User: The target is an IrrE N-terminal-like domain-containing protein from Bacillota: MIKNIVVELVKKYKTNCPFALAKELNINITYEPLGQTMGYYTKDFRIKFIHINQHLIKKERIFTCAHELGHAVVHTNVNTPFLKRHTLFSVAKIEREANTFAVELLLPDSTLQEYQEASLYTLADIAGIPKKLAELKKF

The starting minibinder has 86 residues: MTIKERAEETLAILREQLDELEENAGGDPEEVDKLAGKIQSRIEGLIALLIKQKSPEFREVKEEVFSARDRFNALAMEIVEEWEAQ

Computed backbone of the complex, before any changes:
């Protein structure tokens, strides 16, 4: 489960900051002009890069880094023959998993427990999570 | 033809395929997925080509290819959501 991967990373490195985690995992972060695209992940041989659009506001940079970190952690070598033959399901699954990773990383259960009076959508907005993705949070 | 010009021609074909996918998303799932496979393969090829191009002249076409990938990923999620809702 994606949530378990996130929980173990946060426990191991004592942070839910995606930028700090990228550093701990030896993943390089670069900023570049990307037009309308928020970011992307690349791996050149053994060197991992998260590329972030240099024009993003802070909330967008945080979510983008968390989303691309999800690809770096969960999707490192996803090339199974079954996934390749079912293109739409594979693409949708990979993107949903990266979004779920970002939501679980940026909105840990402890935050929900600490601020029980606030709605999930309010806490997600503060964390930089797009509104439609807040419902990916699992309890 | 230059690498940049070839990439731009390939991007134009990719955009037509994305238009076709969006228009025909409600069709036969097997045929829709076959088109999606062609689109994914073209995106992968363009990214592989362009990620190695460091010159500033490739900036715009790289941005457009990533924009096309974003569009494809969004369409894929929408189509699968509709299939799951049925």
């Amino acid at each position: 489960m994606i949530k378990n991967i996130v929980v173990e990373l946060v426990k191991k490195y004592k942070t839910n900051c995606p930028f700090a985690l990228a550093k701990e995992l030896n993943i390089n972060i670069t900023y570049e002009p990307l037009g309308q695209t928020m970011g992307y992940y690349t791996k050149d041989f053994r060197i991992k890069f998260i590329h972030i659009n240099q024009h993003l506001i802070k909330k967008e940079r945080i979510f983008t880094c968390a989303h691309e970190l999800g690809h770096a952690v969960v999707h490192t070598n996803v090339n199974t023959p079954f996934l390749k033959r079912h293109t739409l399901f594979s693409v949708a699954k990979i993107e949903r998993e990266a979004n779920t990773f970002a939501v679980e990383l940026l909105l840990p259960d402890s935050t929900l427990q600490e601020y029980q009076e606030a709605s999930l959508y309010t806490l997600a907005d503060i964390a930089g999570i797009p509104k439609k993705l807040a419902e990916l949070k699992k309890f | 033809m230059t690498i940049k010009e070839r990439a731009e021609e390939t991007l134009a074909i990719l955009r037509e395929q994305l238009d076709e996918l969006e228009e025909n998303a409600g069709g036969d799932p097997e045929e829709v997925d076959k088109l999606a496979g062609k689109i994914q393969s073209r995106i992968e090829g363009l990214i592989a080509l362009l990620i190695k191009q460091k010159s500033p002249e490739f900036r715009e076409v790289k941005e457009e290819v990533f924009s096309a990938r974003d569009r494809f990923n969004a369409l894929a999620m929408e189509i699968v959501e509709e299939w799951e809702a049925q």

Where do they meet?

Expert: Binder helices 2 and 3 cover two target patches: strands and a loop spanning Glu32 to Asp44, and a loop and helix spanning His86 to Asn99. Every structure and binding verdict here is computed rather than measured.

User: With binder mutations Arg59Asp/Phe66Val/Met77Arg, is binding tightened or loosened?

Expert: Arg59 touches target Pro33, Phe66 target Thr37 and Tyr40, and Met77 target Ala92 and Glu95. Predicted binding loosens. Positions 59 and 66 keep their partners, but Arg77 only grazes target Ala92 and Glu84 loses its salt bridge to target Arg96, possibly explaining the decline.

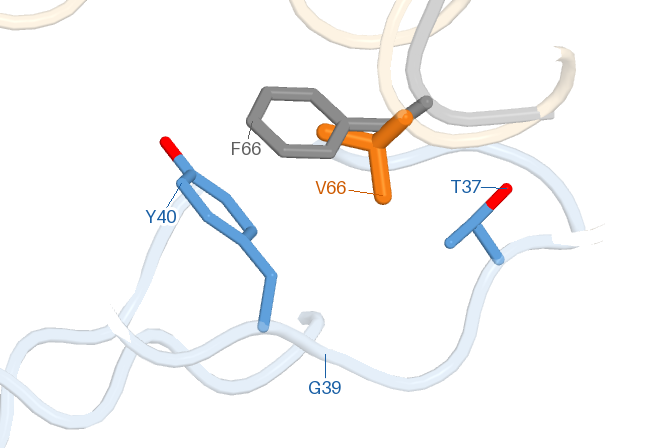
Phe66Val (old side chain gray, new orange) beside target Thr37 and Tyr40 (blue). In every panel, a dashed line is a polar contact in that particular model; the description keeps to bonds found in a majority of the models.

User: Give a verdict on Asp33Ser/Val80Glu: tighter, looser, or the same?

Expert: Asp33 hydrogen-bonds to the target backbone at Thr87 and Leu88; Val80 nestles against target Leu88, Phe89 and Ala92. Much looser, as modelled, with no reliable placement. Lost hydrogen bonds or a buried charge could be responsible.

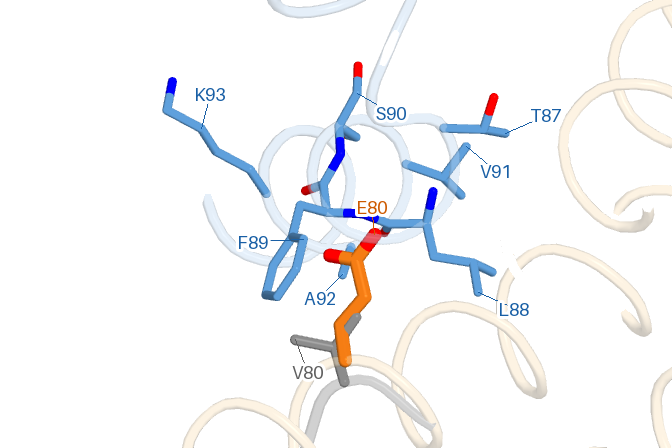
Val80Glu overlaid on the earlier pose, near target Leu88, Phe89 and Ala92.

User: How does Ile51Ala/Glu81Asp affect affinity?

Expert: Ile51 contacts target Tyr40 and Thr42; Glu81 brushes target Arg96. Predicted affinity increases, making this design the template for further mutations. Ala51 has no stable contact, but Asp81 forms a salt bridge with target Arg96, perhaps because the shorter side chain positions its charge better.

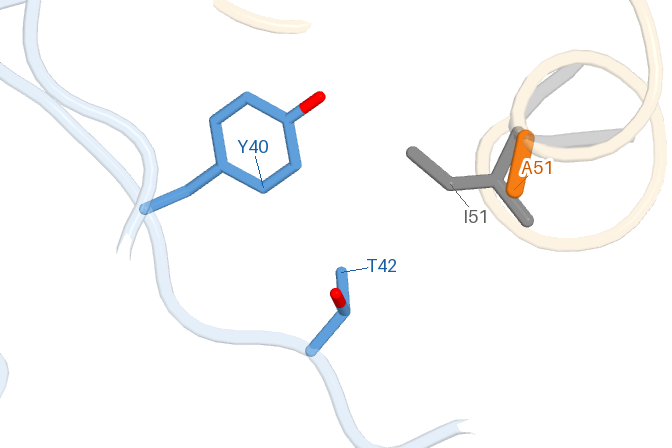
Ile51Ala beside target Tyr40 and Thr42.

User: Does Ile47Thr/Glu63Gln make a weaker binder?

Expert: Ile47 has no lasting partner; Glu63 lies against target Leu34 and Gly35. Yes, weaker in the prediction. Thr47 stays unengaged, while Gln63 trades target Gly35 for a hydrogen bond to the target's Pro33 backbone. The cause is unclear.

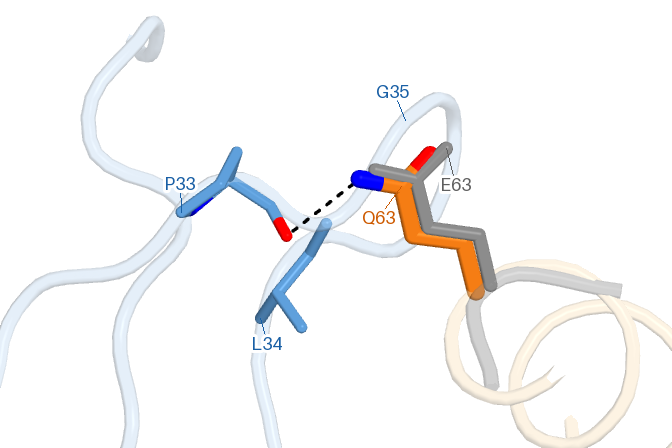
Glu63Gln beside target Pro33, Leu34 and Gly35.

User: Does Met77Glu/Asp81Glu weaken or strengthen binding?

Expert: Met77 meets target Ala92 and Glu95; Asp81 pairs with target Arg96. It weakens predicted binding. Both positions disengage, and Glu77 may be repelled by target Glu95.

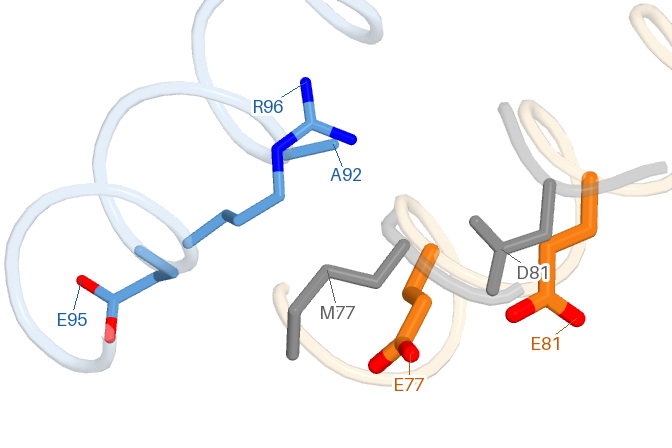
Met77Glu/Asp81Glu beside target Ala92, Glu95 and Arg96.

User: Is Glu63Gly/Arg69Ala/Glu84Gln predicted to bind more strongly?

Expert: Glu63 touches target Leu34 and Gly35, Arg69 hydrogen-bonds to the target's Gly39 backbone, and Glu84 pairs with target Arg96. No, predicted binding is far weaker. That hydrogen bond and salt bridge vanish, and Gly63 only skims the loop; the losses probably add up.

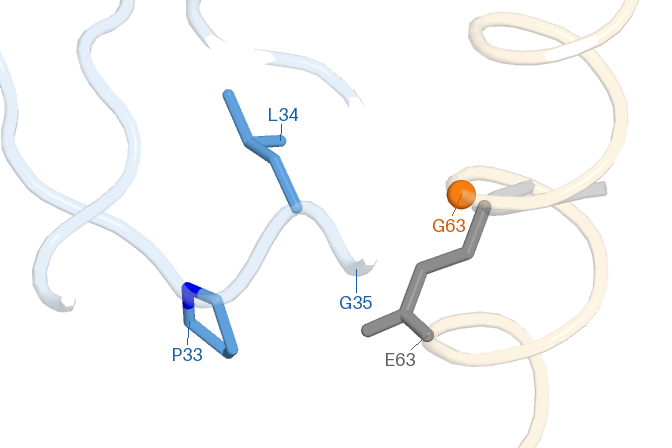
Glu63Gly beside target Pro33, Leu34 and Gly35.

User: With Ala36Val/Ser67Asp/Asn73His, does binding tighten or loosen?

Expert: Ala36 contacts target Thr87 and Leu88, Ser67 grazes target Thr37, and Asn73 meets target Val91 and Glu95. It loosens in the model. Val36 keeps its partners and Asp67 stays peripheral, but His73 loses target Val91, which may contribute.

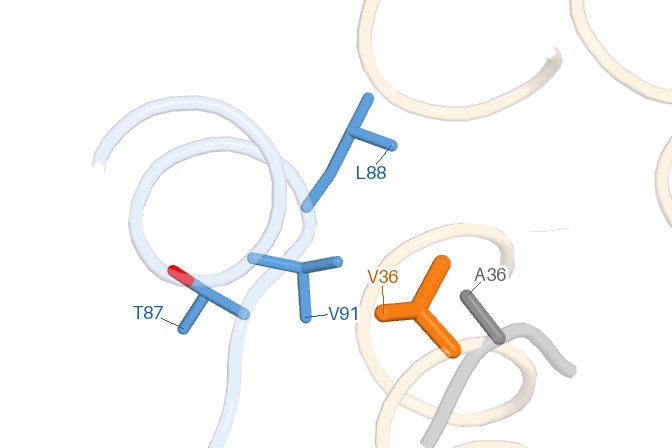
Ala36Val beside target Thr87, Leu88 and Val91.

User: What is the verdict on Ile47Thr/Asn73Leu?

Expert: Ile47 is unengaged; Asn73 rests against target Val91 and Glu95. Tighter, by prediction, and this becomes the template. Leu73 makes only faint contact, but Thr47 and Ala51 reach target Tyr40, and Phe66's backbone hydrogen-bonds to target Thr37. The binder may sit better overall.

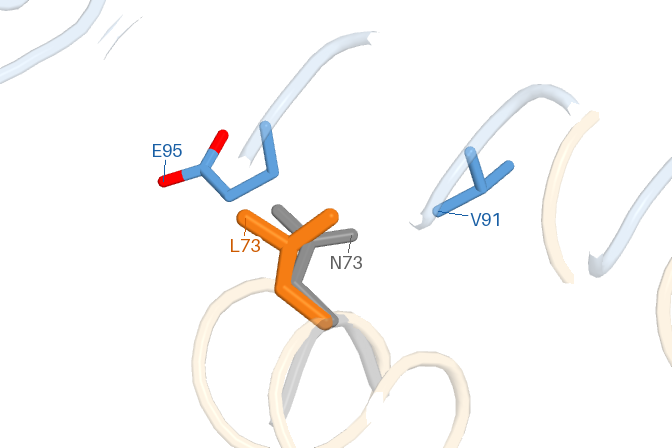
Asn73Leu beside target Val91 and Glu95.

User: Evaluate the effect of Ala36Leu/Lys62Glu/Glu63His on affinity.

Expert: Ala36 adjoins target Thr87 and Leu88, Lys62 pairs with target Glu32, and Glu63 hydrogen-bonds to the target's Gly35 backbone. Computed affinity falls sharply, leaving no dependable pose. Crowding at 36 and charge repulsion at 62 are plausible causes.

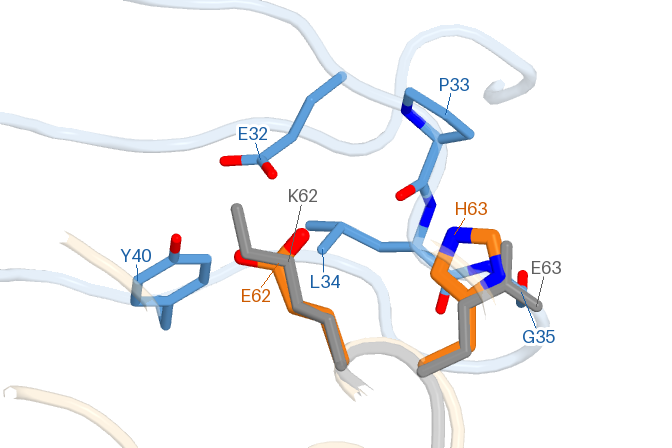
Lys62Glu/Glu63His overlaid on the earlier pose, near target Glu32, Leu34 and Gly35.

User: Does Leu73Asn/Asp81Glu make the binder weaker?

Expert: Leu73 brushes target Val91 and Glu95; Asp81 pairs with target Arg96. Yes, the model says weaker. Asn73 contacts target Glu95, but binder positions 81 and 84 both lose their salt bridges to target Arg96, a likely cost.

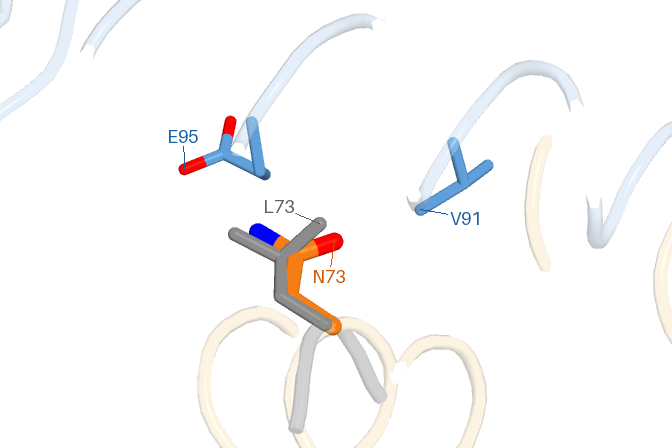
Leu73Asn beside target Val91 and Glu95.

User: Does Gln40Lys/Glu63Gln strengthen or weaken binding?

Expert: Gln40 skims target Thr87 and Val91; Glu63 holds target Leu34 and Gly35. It greatly weakens predicted binding. Lys40 makes fuller contact and Gln63 bonds to the target's Pro33 backbone, but Thr47 and Ala51 leave target Tyr40, and Lys62 leaves target Glu32. Those indirect losses may dominate.

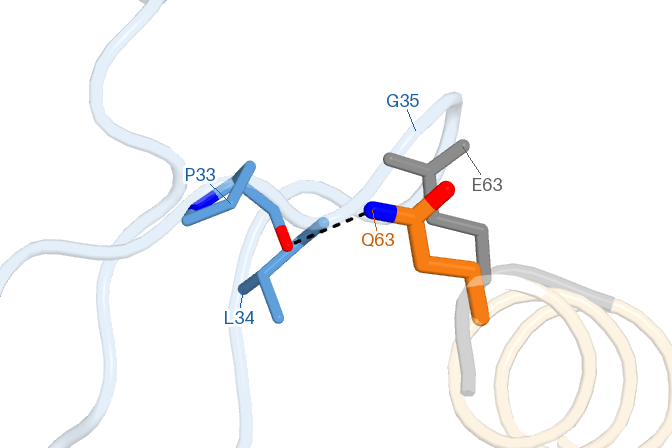
Glu63Gln near target Pro33, Leu34 and Gly35.

User: Is Ala36Ser/Glu63Thr/Ala76Glu expected to bind more strongly?

Expert: Ala36 touches target Thr87 and Leu88, Glu63 target Leu34 and Gly35, and Ala76 target Val91. No, expected binding is far weaker, and the placement is uncertain. A carboxylate at 76 probably suits that hydrophobic surface poorly, though its effect isn't isolated.

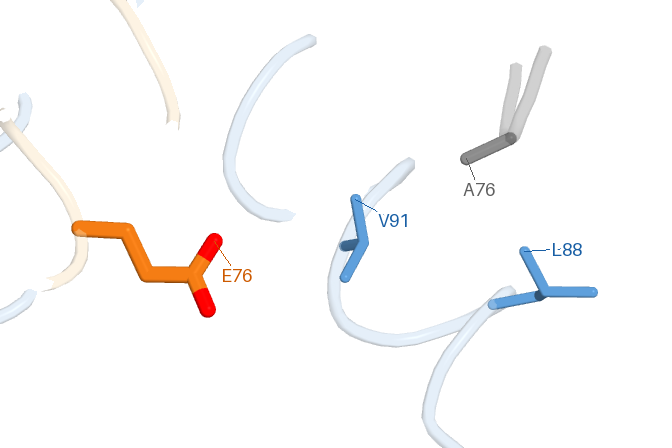
Ala76Glu overlaid on the earlier pose, near target Leu88 and Val91.

User: With Glu9Arg/Ser67Ala, is binding tightened or loosened?

Expert: Glu9, in helix 1, has no regular target partner; Ser67 grazes target Thr37. Greatly loosened, as predicted. Arg9 stays unengaged and Ala67 keeps the faint contact, so the contacts don't explain it.

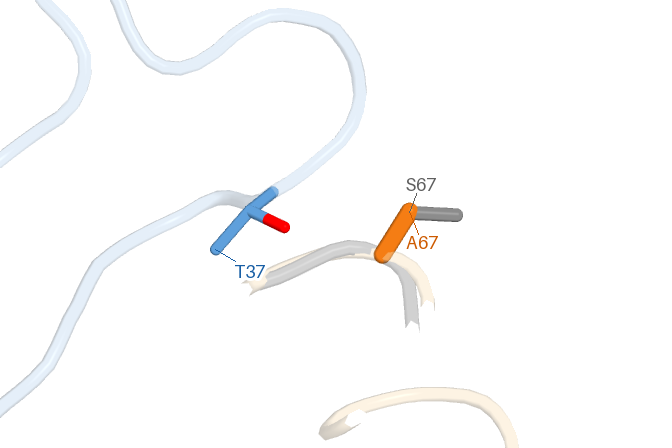
Ser67Ala beside target Thr37.

User: Your verdict on Arg59Ile/Glu63Gln: tighter, looser, or the same?

Expert: Arg59 meets target Pro33; Glu63 holds target Leu34 and Gly35. About the same, in the model. Both new residues touch target Pro33, and Gln63 retains the old partners without the hydrogen bond, so packing may compensate.

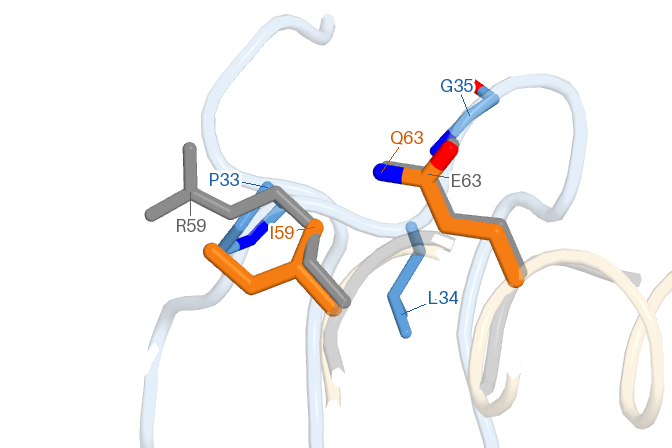
Arg59Ile/Glu63Gln beside target Pro33, Leu34 and Gly35.

User: Does Phe66Lys/Leu73Phe/Met77Arg give a weaker binder?

Expert: Phe66 covers target Leu34, Thr37 and Tyr40, Leu73 brushes target Val91 and Glu95, and Met77 meets target Ala92 and Glu95. Yes, far weaker by prediction, with no convincing pose. Replacing two hydrophobic side chains with charged ones probably disrupts packing.

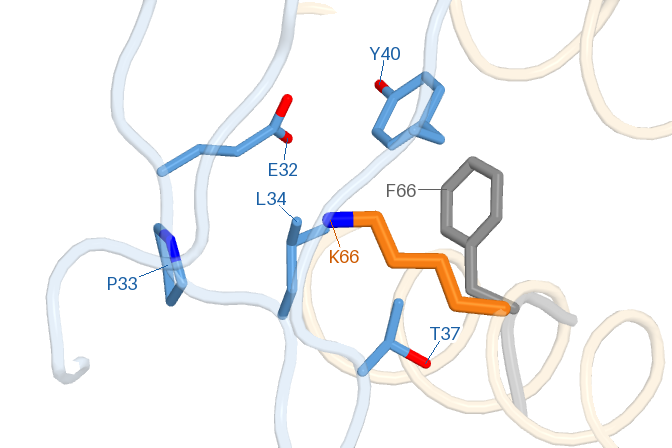
Phe66Lys overlaid on the earlier pose, near target Leu34, Thr37 and Tyr40.

User: Does Phe66Leu/Asp70Asn weaken or strengthen binding?

Expert: Phe66 spans target Leu34, Thr37 and Tyr40; Asp70 hydrogen-bonds to that threonine. It sharply weakens modelled binding. Asn70 keeps its bond, but Leu66 loses target Leu34 and its backbone hydrogen bond, while Lys62's salt bridge breaks. The aromatic ring may help seat this region.

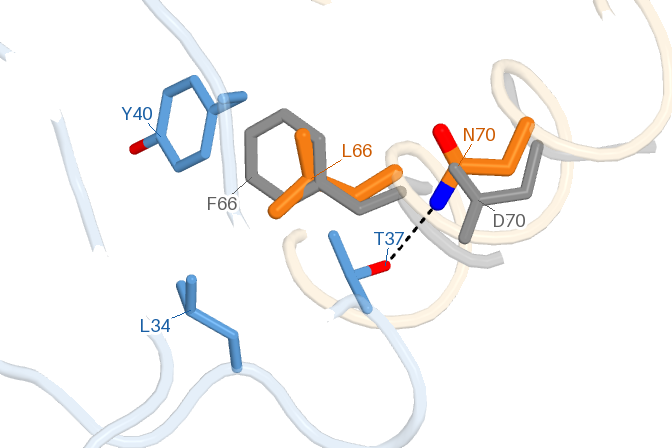
Phe66Leu/Asp70Asn beside target Leu34, Thr37 and Tyr40.

User: Is Leu18Val/Ala36Gly/Glu63Gln predicted to bind more strongly?

Expert: Leu18 lacks a stable target contact, Ala36 touches target Thr87 and Leu88, and Glu63 target Leu34 and Gly35. Yes, predicted binding is stronger, and this becomes the template. Val18 stays unengaged and Gln63 keeps the packing without the hydrogen bond. Leu21 reaches target Leu88, and Asp33 exchanges its bond to target Thr87 for new ones to the backbone of target Leu88 and Phe89. Glycine may permit a closer approach, though no mutation earns sole credit.

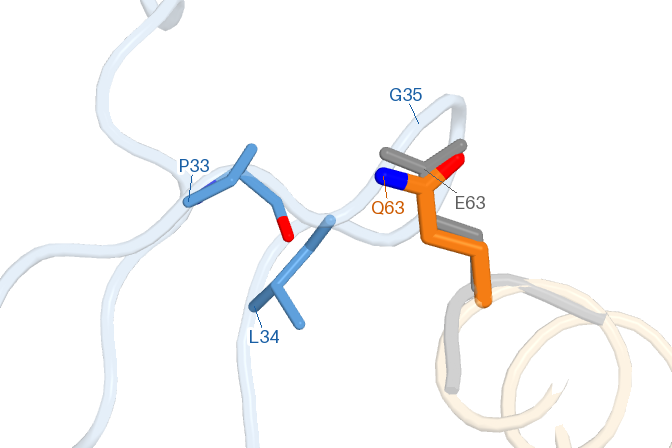
Glu63Gln with target Pro33, Leu34 and Gly35.

User: Which design is best overall?

Expert: The one carrying Leu18Val/Ala36Gly/Ile47Thr/Ile51Ala/Glu63Gln/Asn73Leu/Glu81Asp, predicted to bind far better than the start: MTIKERAEETLAILREQVDELEENAGGDPEEVDKLGGKIQSRIEGLTALLAKQKSPEFREVKQEVFSARDRFLALAMEIVDEWEAQ

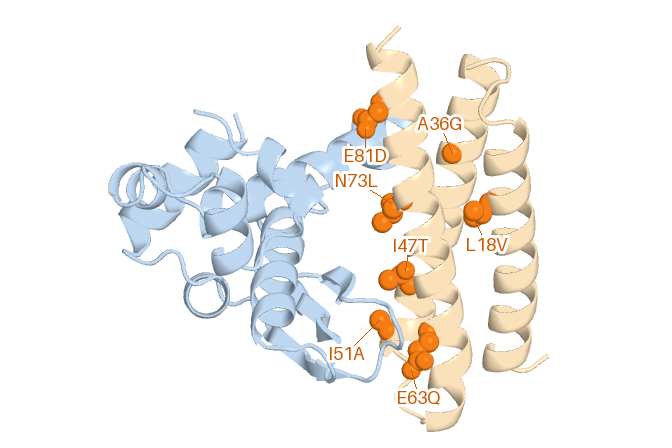
The final complex, with the target pale blue, the binder pale orange and mutated side chains as orange spheres.

User: What does this target want from a binder?

Expert: The predictions favor hydrophobic binder residues at 72, 76, 77, 79, 80 and 83 over target Leu88, Phe89, Val91 and Ala92, with a tiny residue at 36 and Asp33 bonding to the target backbone. On the other patch, they favor aromatic Phe66, Thr47 against target Tyr40, and hydrogen bonds from Arg69 and Asp70. Salt bridges flank the interface: Lys62 with target Glu32, and Asp81, apparently preferred to glutamate, with target Arg96.

They disfavor designs with charges at 66, 76, 77 or 80, or bulk at 36. Gln63 appears in better, worse and comparable designs, so its own value is unresolved. Because every design combines mutations, these preferences remain inferences.